# Side-chain choices for a minibinder against a DUF2769 protein

The most distinctive residue of this site is a threonine, set between a proline and a cysteine in a cysteine-rich loop, with leucines and an isoleucine nearby. It belongs to the target, a DUF2769 domain-containing protein from Methanobacteriales, and a 63-residue minibinder faces it with two helices.

Target sequence: MDRFQEEYTRIMAMDKIEMQEEVKRLSEDCACPSCPSYKECDEKLFCILGESKCIKDEKGCLCPTCLVASTLGIGISRNFYCTRGSEMDQRTKP

Starting binder sequence: QSERERRLRDLRELRENYKLNASIQRERIRKAGSSSARRKHIRLLRRIRRIFEMRKADIEAQL

Backbone model:
């Protein structure tokens, strides 16, 4: 199990209140609001939370140098989590 | 051979990503409306550079 899988398991084992606090904390450092592809829909942390409801166009991706992605053990093999799904979603696609 | 080519491509793409992210943060530093906001953007730029250097070193170790 790599670092991302360990972090993902830790976060998903949290109760609702703990999860909300962790998401809020991670969102403070999230690069998504400054990304060329970002649209204002009160969404962040696509790498963990999954595909955006609003973002449809891939205009650039900051995730390879995103602090949150790095902290969670996300590498550079996958990107555009906002349009393609979370890191876990992309790991599980055939 | 093809593994080396893939890693060289990854390195080039990582550099392009870093240039884009850094340019965005430098713009935010230049336009910051307060000392607090400016310091926050500077800290973020510094961390982005460290992430870039770490990932660059990881790719280069595999060449």
């Amino acid at each position: 199990m790599d670092r991302f899988q360990e972090e993902y398991t830790r976060i998903m084992a949290m109760d609702k209140i703990e999860m909300q606090e962790e998401v809020k904390r991670l969102s403070e450092d999230c690069a998504c609001p400054s990304c060329p592809s970002y649209k204002e829909c009160d969404e962040k942390l696509f790498c963990i939370l999954g595909e955006s409801k609003c973002i449809k166009d891939e205009k650039g991706c900051l995730c390879p140098t995103c602090l949150v992605a790095s902290t969670l053990g996300i590498g550079i093999s996958r990107n555009f989590y906002c349009t393609r799904g979370s890191e876990m979603d992309q790991r599980t696609k055939p | 051979q093809s593994e080396r080519e893939r890693r060289l491509r990854d390195l080039r793409e990582l550099r392009e990503n870093y240039k884009l992210n850094a340019s965005i943060q430098r713009e935010r530093i230049r336009k910051a409306g307060s000392s607090s906001a400016r310091r926050k953007h500077i800290r973020l730029l510094r961390r982005i550079r460290r992430i870039f250097e770490m990932r660059k070193a990881d790719i280069e170790a595999q060449l």

All structures and outcomes here are computed from predictions of the interface, and none is measured.

At the start, the binder's first helix runs along target Leu62, Pro64 and Thr65, the threonine in question, and also reaches Pro36 and Ile76. Its second helix meets target Thr65, Leu67 and Ile76, plus the backbone of Pro64 and Ile74. Each round modifies the best design so far, called the reference, and is ranked against it.

## Round 1: Ile48Ala

Binder Ile48, on the second helix, only grazes target Thr65. With Ile48Ala, predicted binding improves.

Alanine is just as marginal a contact for Thr65, so the contacts don't explain the gain. One possibility is that a small side chain lets the helix settle more comfortably over the loop. Ala48 is carried forward.

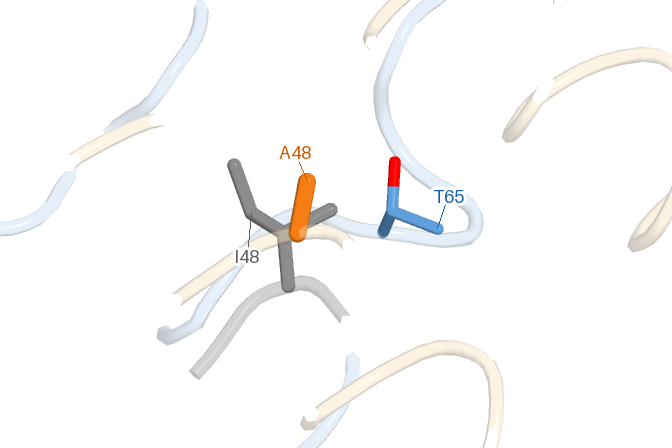
Ile48Ala beside target Thr65, with the old side chain in gray, the new one in orange and target residues in blue. Each close-up shows one of several predicted models, with close polar atoms joined by dashes; a bond that most other predictions lack is treated as absent in the text.

## Round 2: Asn21Tyr

On the first helix, binder Asn21 rests against target Leu62 and hydrogen bonds to Thr65. Changing it to tyrosine is predicted to be detrimental to binding.

Tyrosine keeps the Leu62 contact but gives up the hydrogen bond. Binder Leu20 also leaves target Leu62, and binder Arg28 stops packing against target Ser34. The long ring probably carries its hydroxyl too far out to serve Thr65. Asn21 stays.

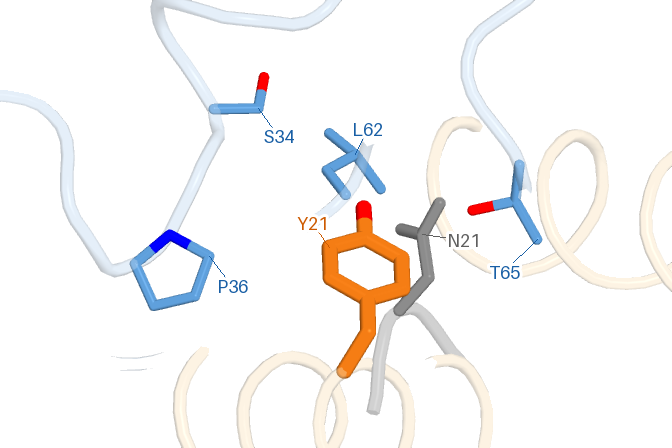
Asn21Tyr with target Ser34, Pro36, Leu62 and Thr65.

## Round 3: Arg55Asn

Binder Arg55 reaches from the second helix to hydrogen bond with the backbone of target Pro64 and Ile74, lying against Ser70 and Ile76. The Arg55Asn variant is expected to bind about as well as the reference.

Asparagine retains the Pro64 backbone bond and the Ile76 contact, though it loses Ile74 and Ser70. Elsewhere, binder Leu14 leaves target Ile76. A shorter hydrogen-bond donor can apparently do the essential work here, but with no clear gain the reference keeps Arg55.

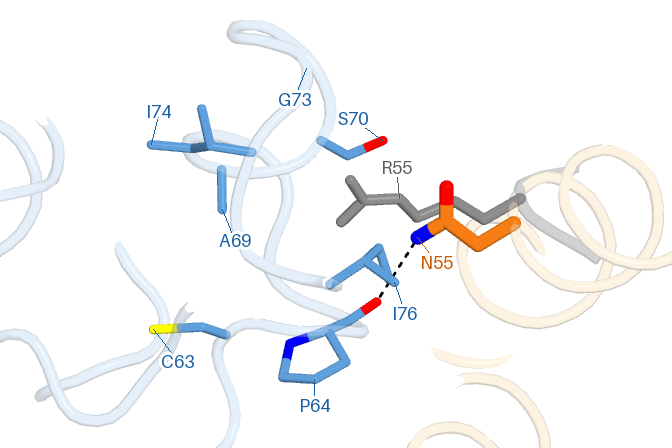
Arg55Asn among target Pro64, Ser70, Ile74 and Ile76.

## Round 4: Asn21His

Histidine now replaces binder Asn21, the partner of target Leu62 and Thr65. The modelled grip on the target tightens.

His21 preserves the Leu62 contact and the Thr65 hydrogen bond, and it also packs against Thr65. Binder Gln25 gains a hydrogen bond to target Ser34, while binder Leu14 loses target Ile76. The likely advantage is that imidazole offers a flat packing surface and hydrogen-bonding nitrogens in one compact ring. His21 joins the reference.

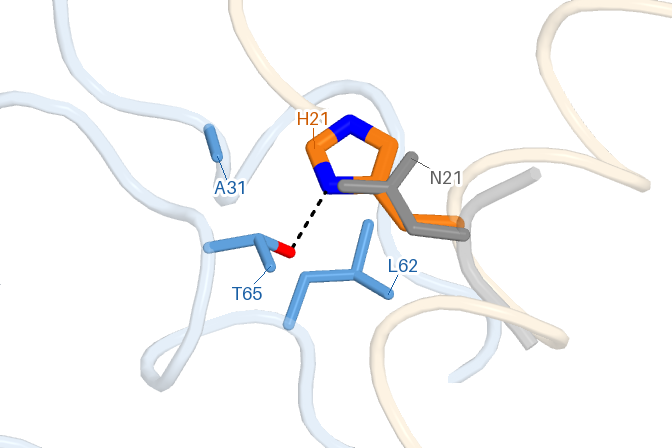
Asn21His next to target Ala31, Leu62 and Thr65.

## Round 5: Ala48Lys

Binder Ala48, which scarcely reaches target Thr65, becomes lysine. The computed effect on binding is strongly unfavorable.

Lysine packs against Thr65 and hydrogen bonds to it, which looks attractive in isolation. However, binder His21 loses those same interactions, and binder Ile24 comes off target Pro36. The lysine seems to displace a better partner for the threonine, so always check what a new contact costs its neighbors. Ala48 stays.

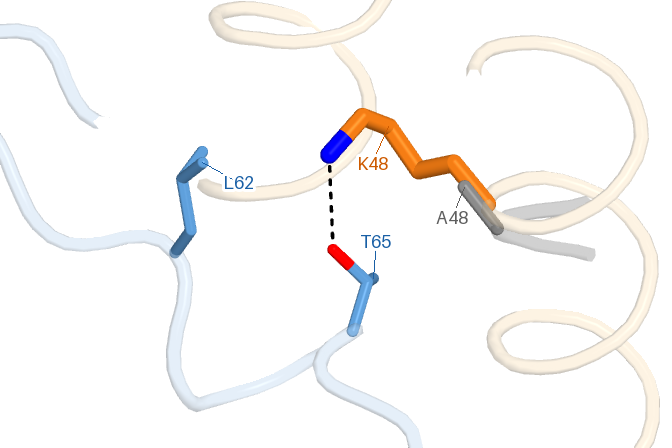
Ala48Lys with target Leu62 and Thr65.

## Round 6: Arg55Ile

This change puts isoleucine in place of binder Arg55, which bonds to the target backbone at Pro64 and Ile74. Predicted affinity is far lower than the reference's.

The variant has no reliably predicted binding position, so its contacts can't be described. Isoleucine's side chain cannot donate a hydrogen bond, and leaving the target's backbone carbonyls without a partner is a plausible cause. Arg55 is retained.

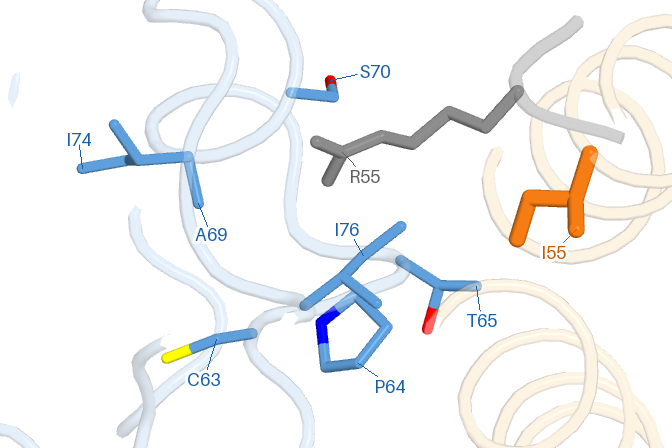
Arg55Ile laid onto the earlier design's pose, near target Pro64, Ser70, Ile74 and Ile76.

## Round 7: His21Ser

Binder His21 lies against target Leu62 and Thr65 and hydrogen bonds to the latter. With His21Ser, predicted binding worsens sharply.

Serine hardly reaches either residue. Other contacts go too: binder Ile24 with target Leu62, binder Gln25 with target Ser34, and binder Arg47 with target Leu67. A polar group alone appears insufficient, presumably because it must also span the gap to the loop. The reference keeps His21.

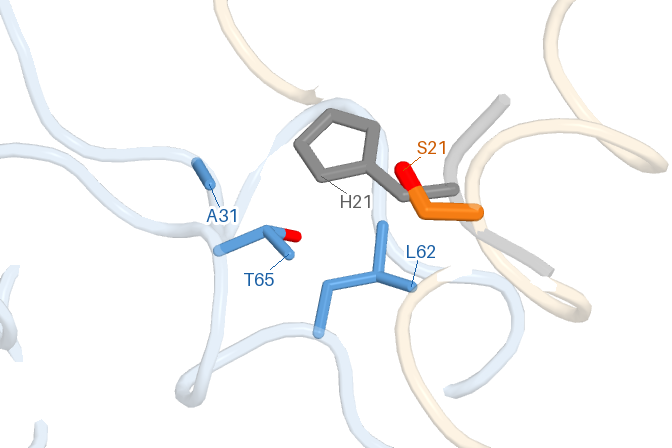
His21Ser beside target Ala31, Leu62 and Thr65.

## Round 8: Ala48Gln and Arg55Gln

Glutamine replaces both binder Ala48, at the fringe of target Thr65, and binder Arg55, which engages target Pro64, Ser70, Ile74 and Ile76. The pair is predicted to be highly detrimental to binding.

The modelled complex is too uncertain to read contacts from. Crowding at position 48, poorer hydrogen-bond geometry at 55, or both could be responsible, and this variant can't separate them. Neither change is kept.

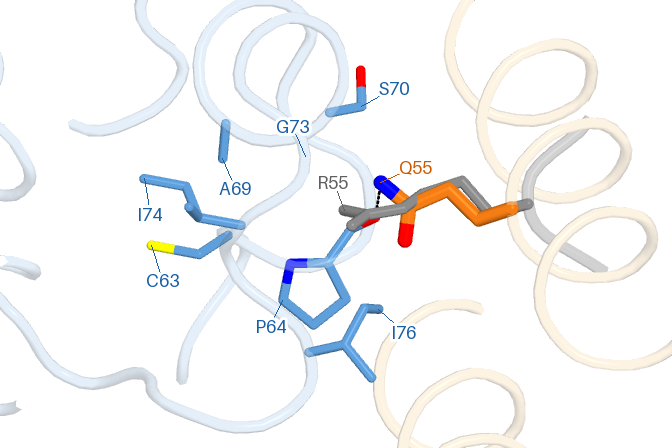
Arg55Gln with target Pro64, Ser70, Ile74 and Ile76.

## Round 9: Arg55Val

Valine takes the place of binder Arg55, with its backbone bonds and its packing against target Ser70 and Ile76. This variant is expected to bind much less tightly than the reference.

Again, no trustworthy arrangement of the complex emerges. Like isoleucine, valine has no side-chain donor and branches at the beta carbon, a shape less suited to helices. Either property could contribute. Arg55 remains.

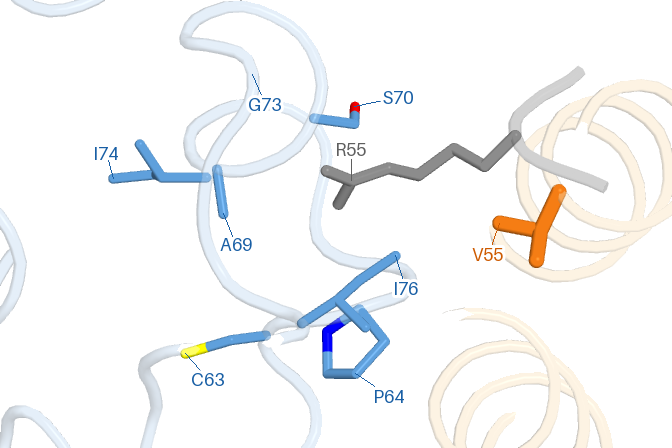
Arg55Val superimposed on the earlier design's pose, with target Pro64, Ser70, Ile74 and Ile76.

## Round 10: Arg55Asp

Here aspartate reverses the charge of binder Arg55, the donor to the backbone of target Pro64 and Ile74. The predicted grip loosens.

Asp55 hydrogen bonds to target Ser70 and still touches Ile76, but the backbone bonds are gone. Asparagine is nearly the same size and held level while keeping its bond to Pro64. That comparison suggests the site wants a donor for the carbonyl, which a carboxylate cannot supply. The change is dropped.

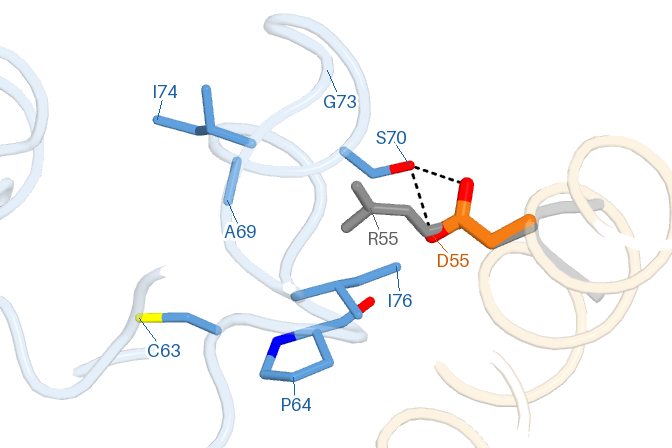
Arg55Asp among target Pro64, Ser70, Ile74 and Ile76.

## Round 11: Ile51Trp

Binder Ile51, on the second helix, sits against target Thr65, Cys66 and Leu67. Changing it to tryptophan has a strongly unfavorable computed effect on binding.

The indole keeps Thr65 and Cys66 but trades Leu67 for Ser70. On the binder's first helix, Tyr18 loses contact with target Thr65 while Asn17 gains it. The ring is probably too bulky, sacrificing a good aliphatic match and disturbing the fit around the threonine. Ile51 stays.

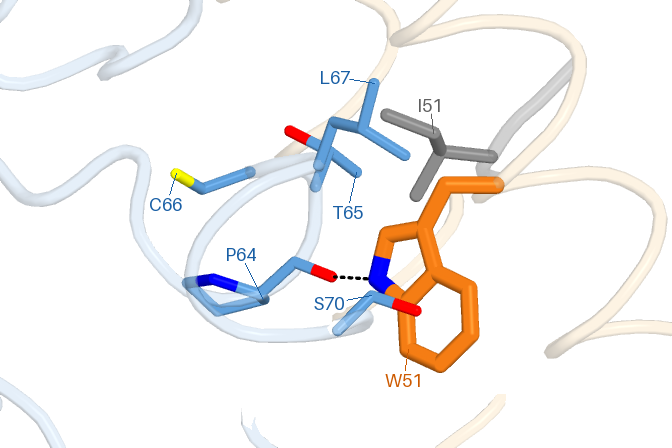
Ile51Trp against target Pro64, Thr65, Cys66, Leu67 and Ser70.

## Round 12: Asn17Ala

Binder Asn17, on the first helix, hydrogen bonds to target Cys61 and Thr65 in the starting design, but in the current reference it only leans on Pro64. With Asn17Ala, predicted affinity is higher.

Alanine keeps the Pro64 contact, while binder Leu14 regains target Ile76 and binder Leu20 reaches target Gly60. Burying an amide without a partner is costly, and alanine favors helices, so the change may remove a liability and let its neighbors approach. Ala17 is carried forward.

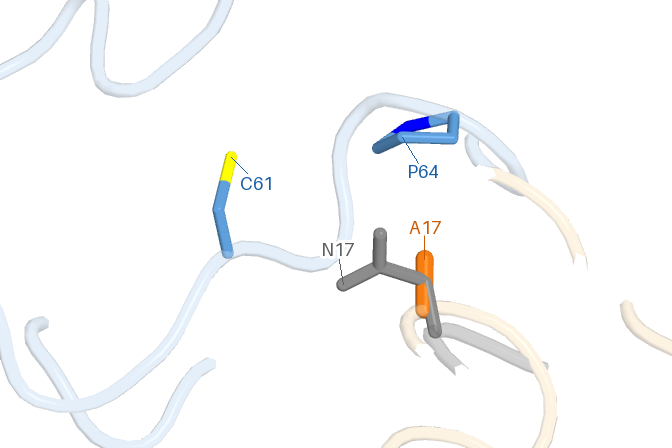
Asn17Ala beside target Cys61 and Pro64.

## Round 13: Glu13Thr and Arg28Asn

Both changes fall on the binder's first helix, where Glu13 just brushes target Ile76 and Asn79, and Arg28 packs and hydrogen bonds with target Ser34. With Glu13Thr and Arg28Asn together, predicted binding improves.

Thr13 settles against Ile76, Asn28 makes no consistent target contact, and binder Ile51 loses target Cys66. Threonine's methyl group plausibly suits Ile76 better than a carboxylate does, but neither change is tested alone, so the credit belongs to the pair. Both enter the reference.

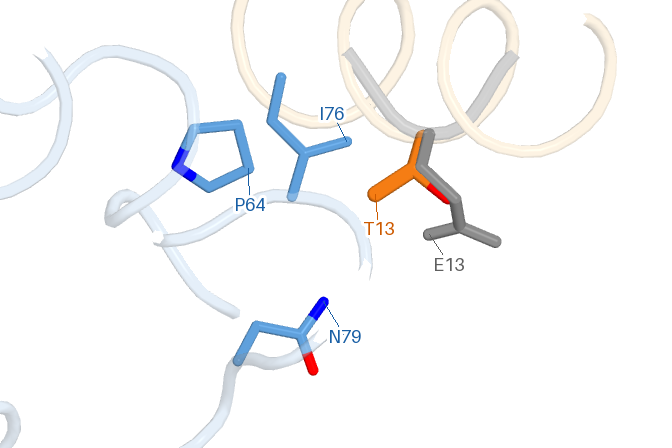
Glu13Thr with target Pro64, Ile76 and Asn79.

## Round 14: His21Phe

Phenylalanine replaces binder His21, which contacts target Leu62 and both packs and bonds with Thr65. The change is predicted to be very detrimental to binding.

Phe21 holds on to Leu62 alone. Taken with tyrosine and serine, this suggests that the position needs a polar atom at the proper distance for Thr65, and that an aromatic ring is no substitute. His21 stays.

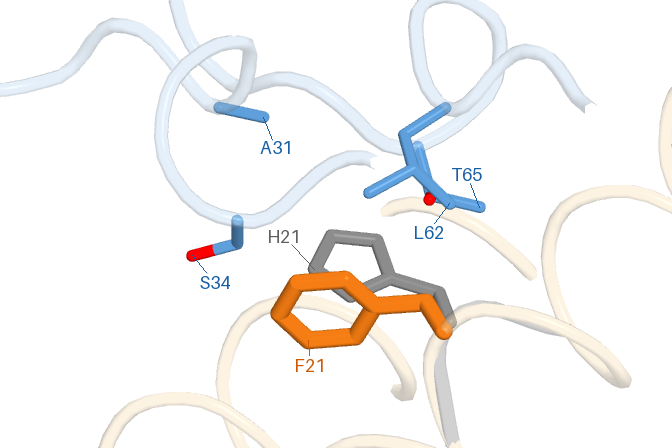
His21Phe near target Ala31, Ser34, Leu62 and Thr65.

## Round 15: Asp10Tyr

Binder Asp10, early in the first helix, touches target Ile76. The Asp10Tyr variant is expected to bind about as well as the reference.

Tyrosine keeps Ile76 and extends to target Ser77. This spot probably lies at the rim of the interface, where extra contact in partly wet surroundings is worth little. The reference keeps Asp10.

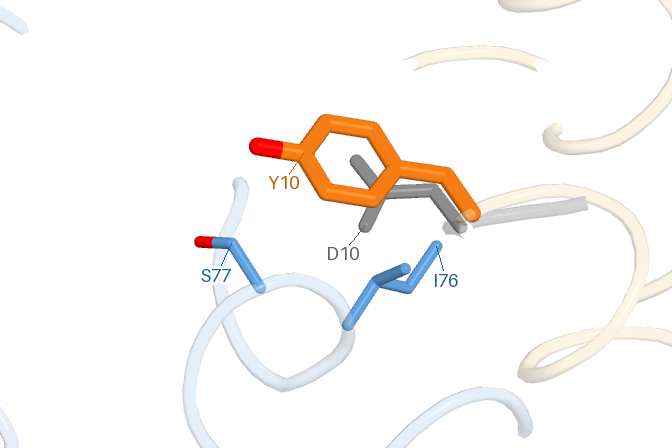
Asp10Tyr beside target Ile76 and Ser77.

## Round 16: Asn28Arg and Ile51Thr

Binder Asn28, which has no lasting target contact, returns to arginine, while binder Ile51, resting on target Thr65 and Leu67, becomes threonine. The computed effect on binding is unfavorable.

Arg28 touches target Ser34 again, and binder Arg47 gains packing against target Asp29. However, Thr51 keeps only Thr65, and binder His21 no longer packs against that residue. Losing the hydrophobic contact with Leu67 is a reasonable suspect, although the changes aren't separated. Neither is adopted.

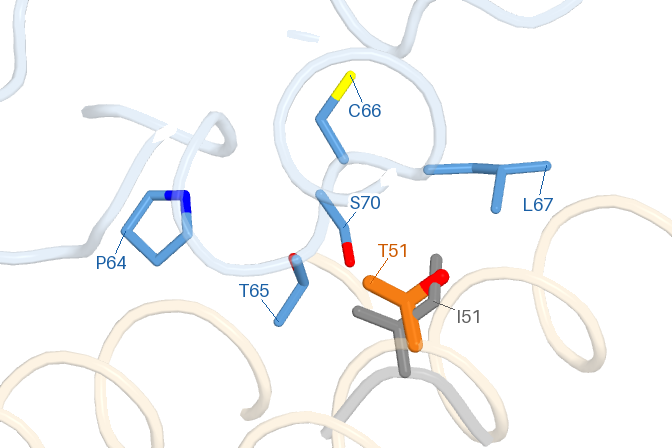
Ile51Thr with target Pro64, Thr65, Cys66, Leu67 and Ser70.

## Round 17: Asp10Glu

Binder Asp10, in contact with target Ile76, is lengthened to glutamate. The modelled grip neither tightens nor loosens appreciably.

Glu10 keeps Ile76 and adds a hydrogen bond to target Ser77. That bond may simply replace one with water, which would fit the indifference to tyrosine here. Asp10 stays.

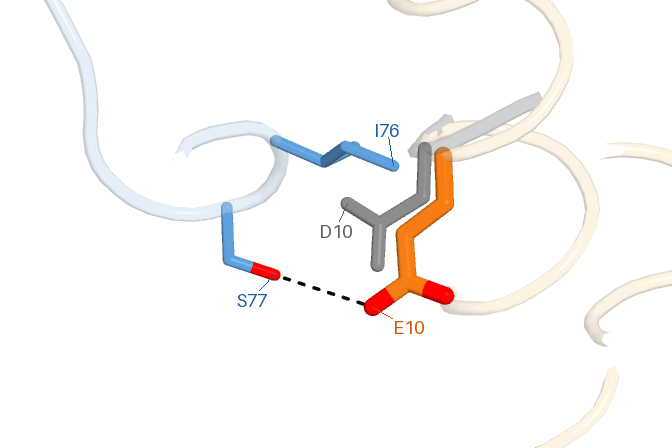
Asp10Glu next to target Ile76 and Ser77.

## The design with Glu13Thr, Asn17Ala, Asn21His, Arg28Asn and Ile48Ala

The best design overall is the reference from round 13. It ranks far above the start in predicted binding, and its interface is modelled with confidence.

Final binder sequence: QSERERRLRDLRTLREAYKLHASIQRENIRKAGSSSARRKHIRLLRRARRIFEMRKADIEAQL

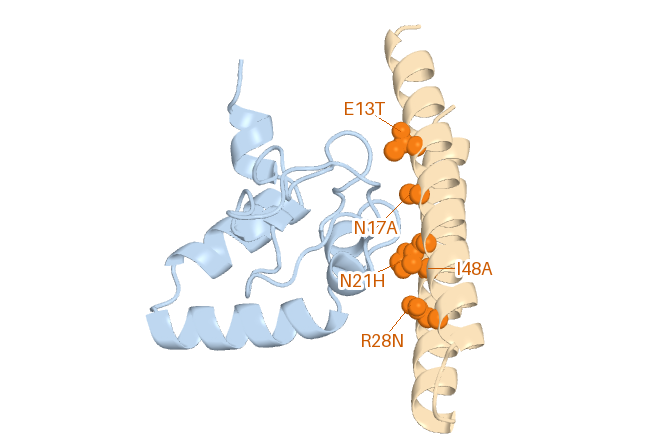
The whole final complex, with the target in pale blue, the binder in pale orange and side chains that differ from the start as orange spheres.

## What this target wants from a binder

The predictions favor a close but uncrowded fit around target Thr65. Binder position 21 does best with histidine, which hydrogen bonds to the threonine while packing against it and Leu62. Asparagine is workable, whereas serine, tyrosine and phenylalanine lose the bond. Position 51 favors isoleucine, bridging target Thr65 and Leu67, over bulky tryptophan. Alanine is preferred at binder positions 17 and 48, and lysine at 48 is one to avoid because it appears to compete with His21.

At binder position 55, the predictions favor a donor that can reach the backbone of target Pro64. Arginine and asparagine both serve, aspartate fares worse, and isoleucine and valine fare far worse.

Around these positions, binder Leu14, Tyr18, Leu20 and Ile24 cover the target's loops, binder Gln25 bonds to target Ser34, and binder Arg47 forms a salt bridge with target Asp29, though none of these is varied. Binder Thr13 and Asn28 are favored as a pair, and position 10 tolerates the alternatives tried. Extra contacts there bring no clear predicted gain, so give priority to the fit around target Thr65 and the hydrogen bond to the Pro64 backbone.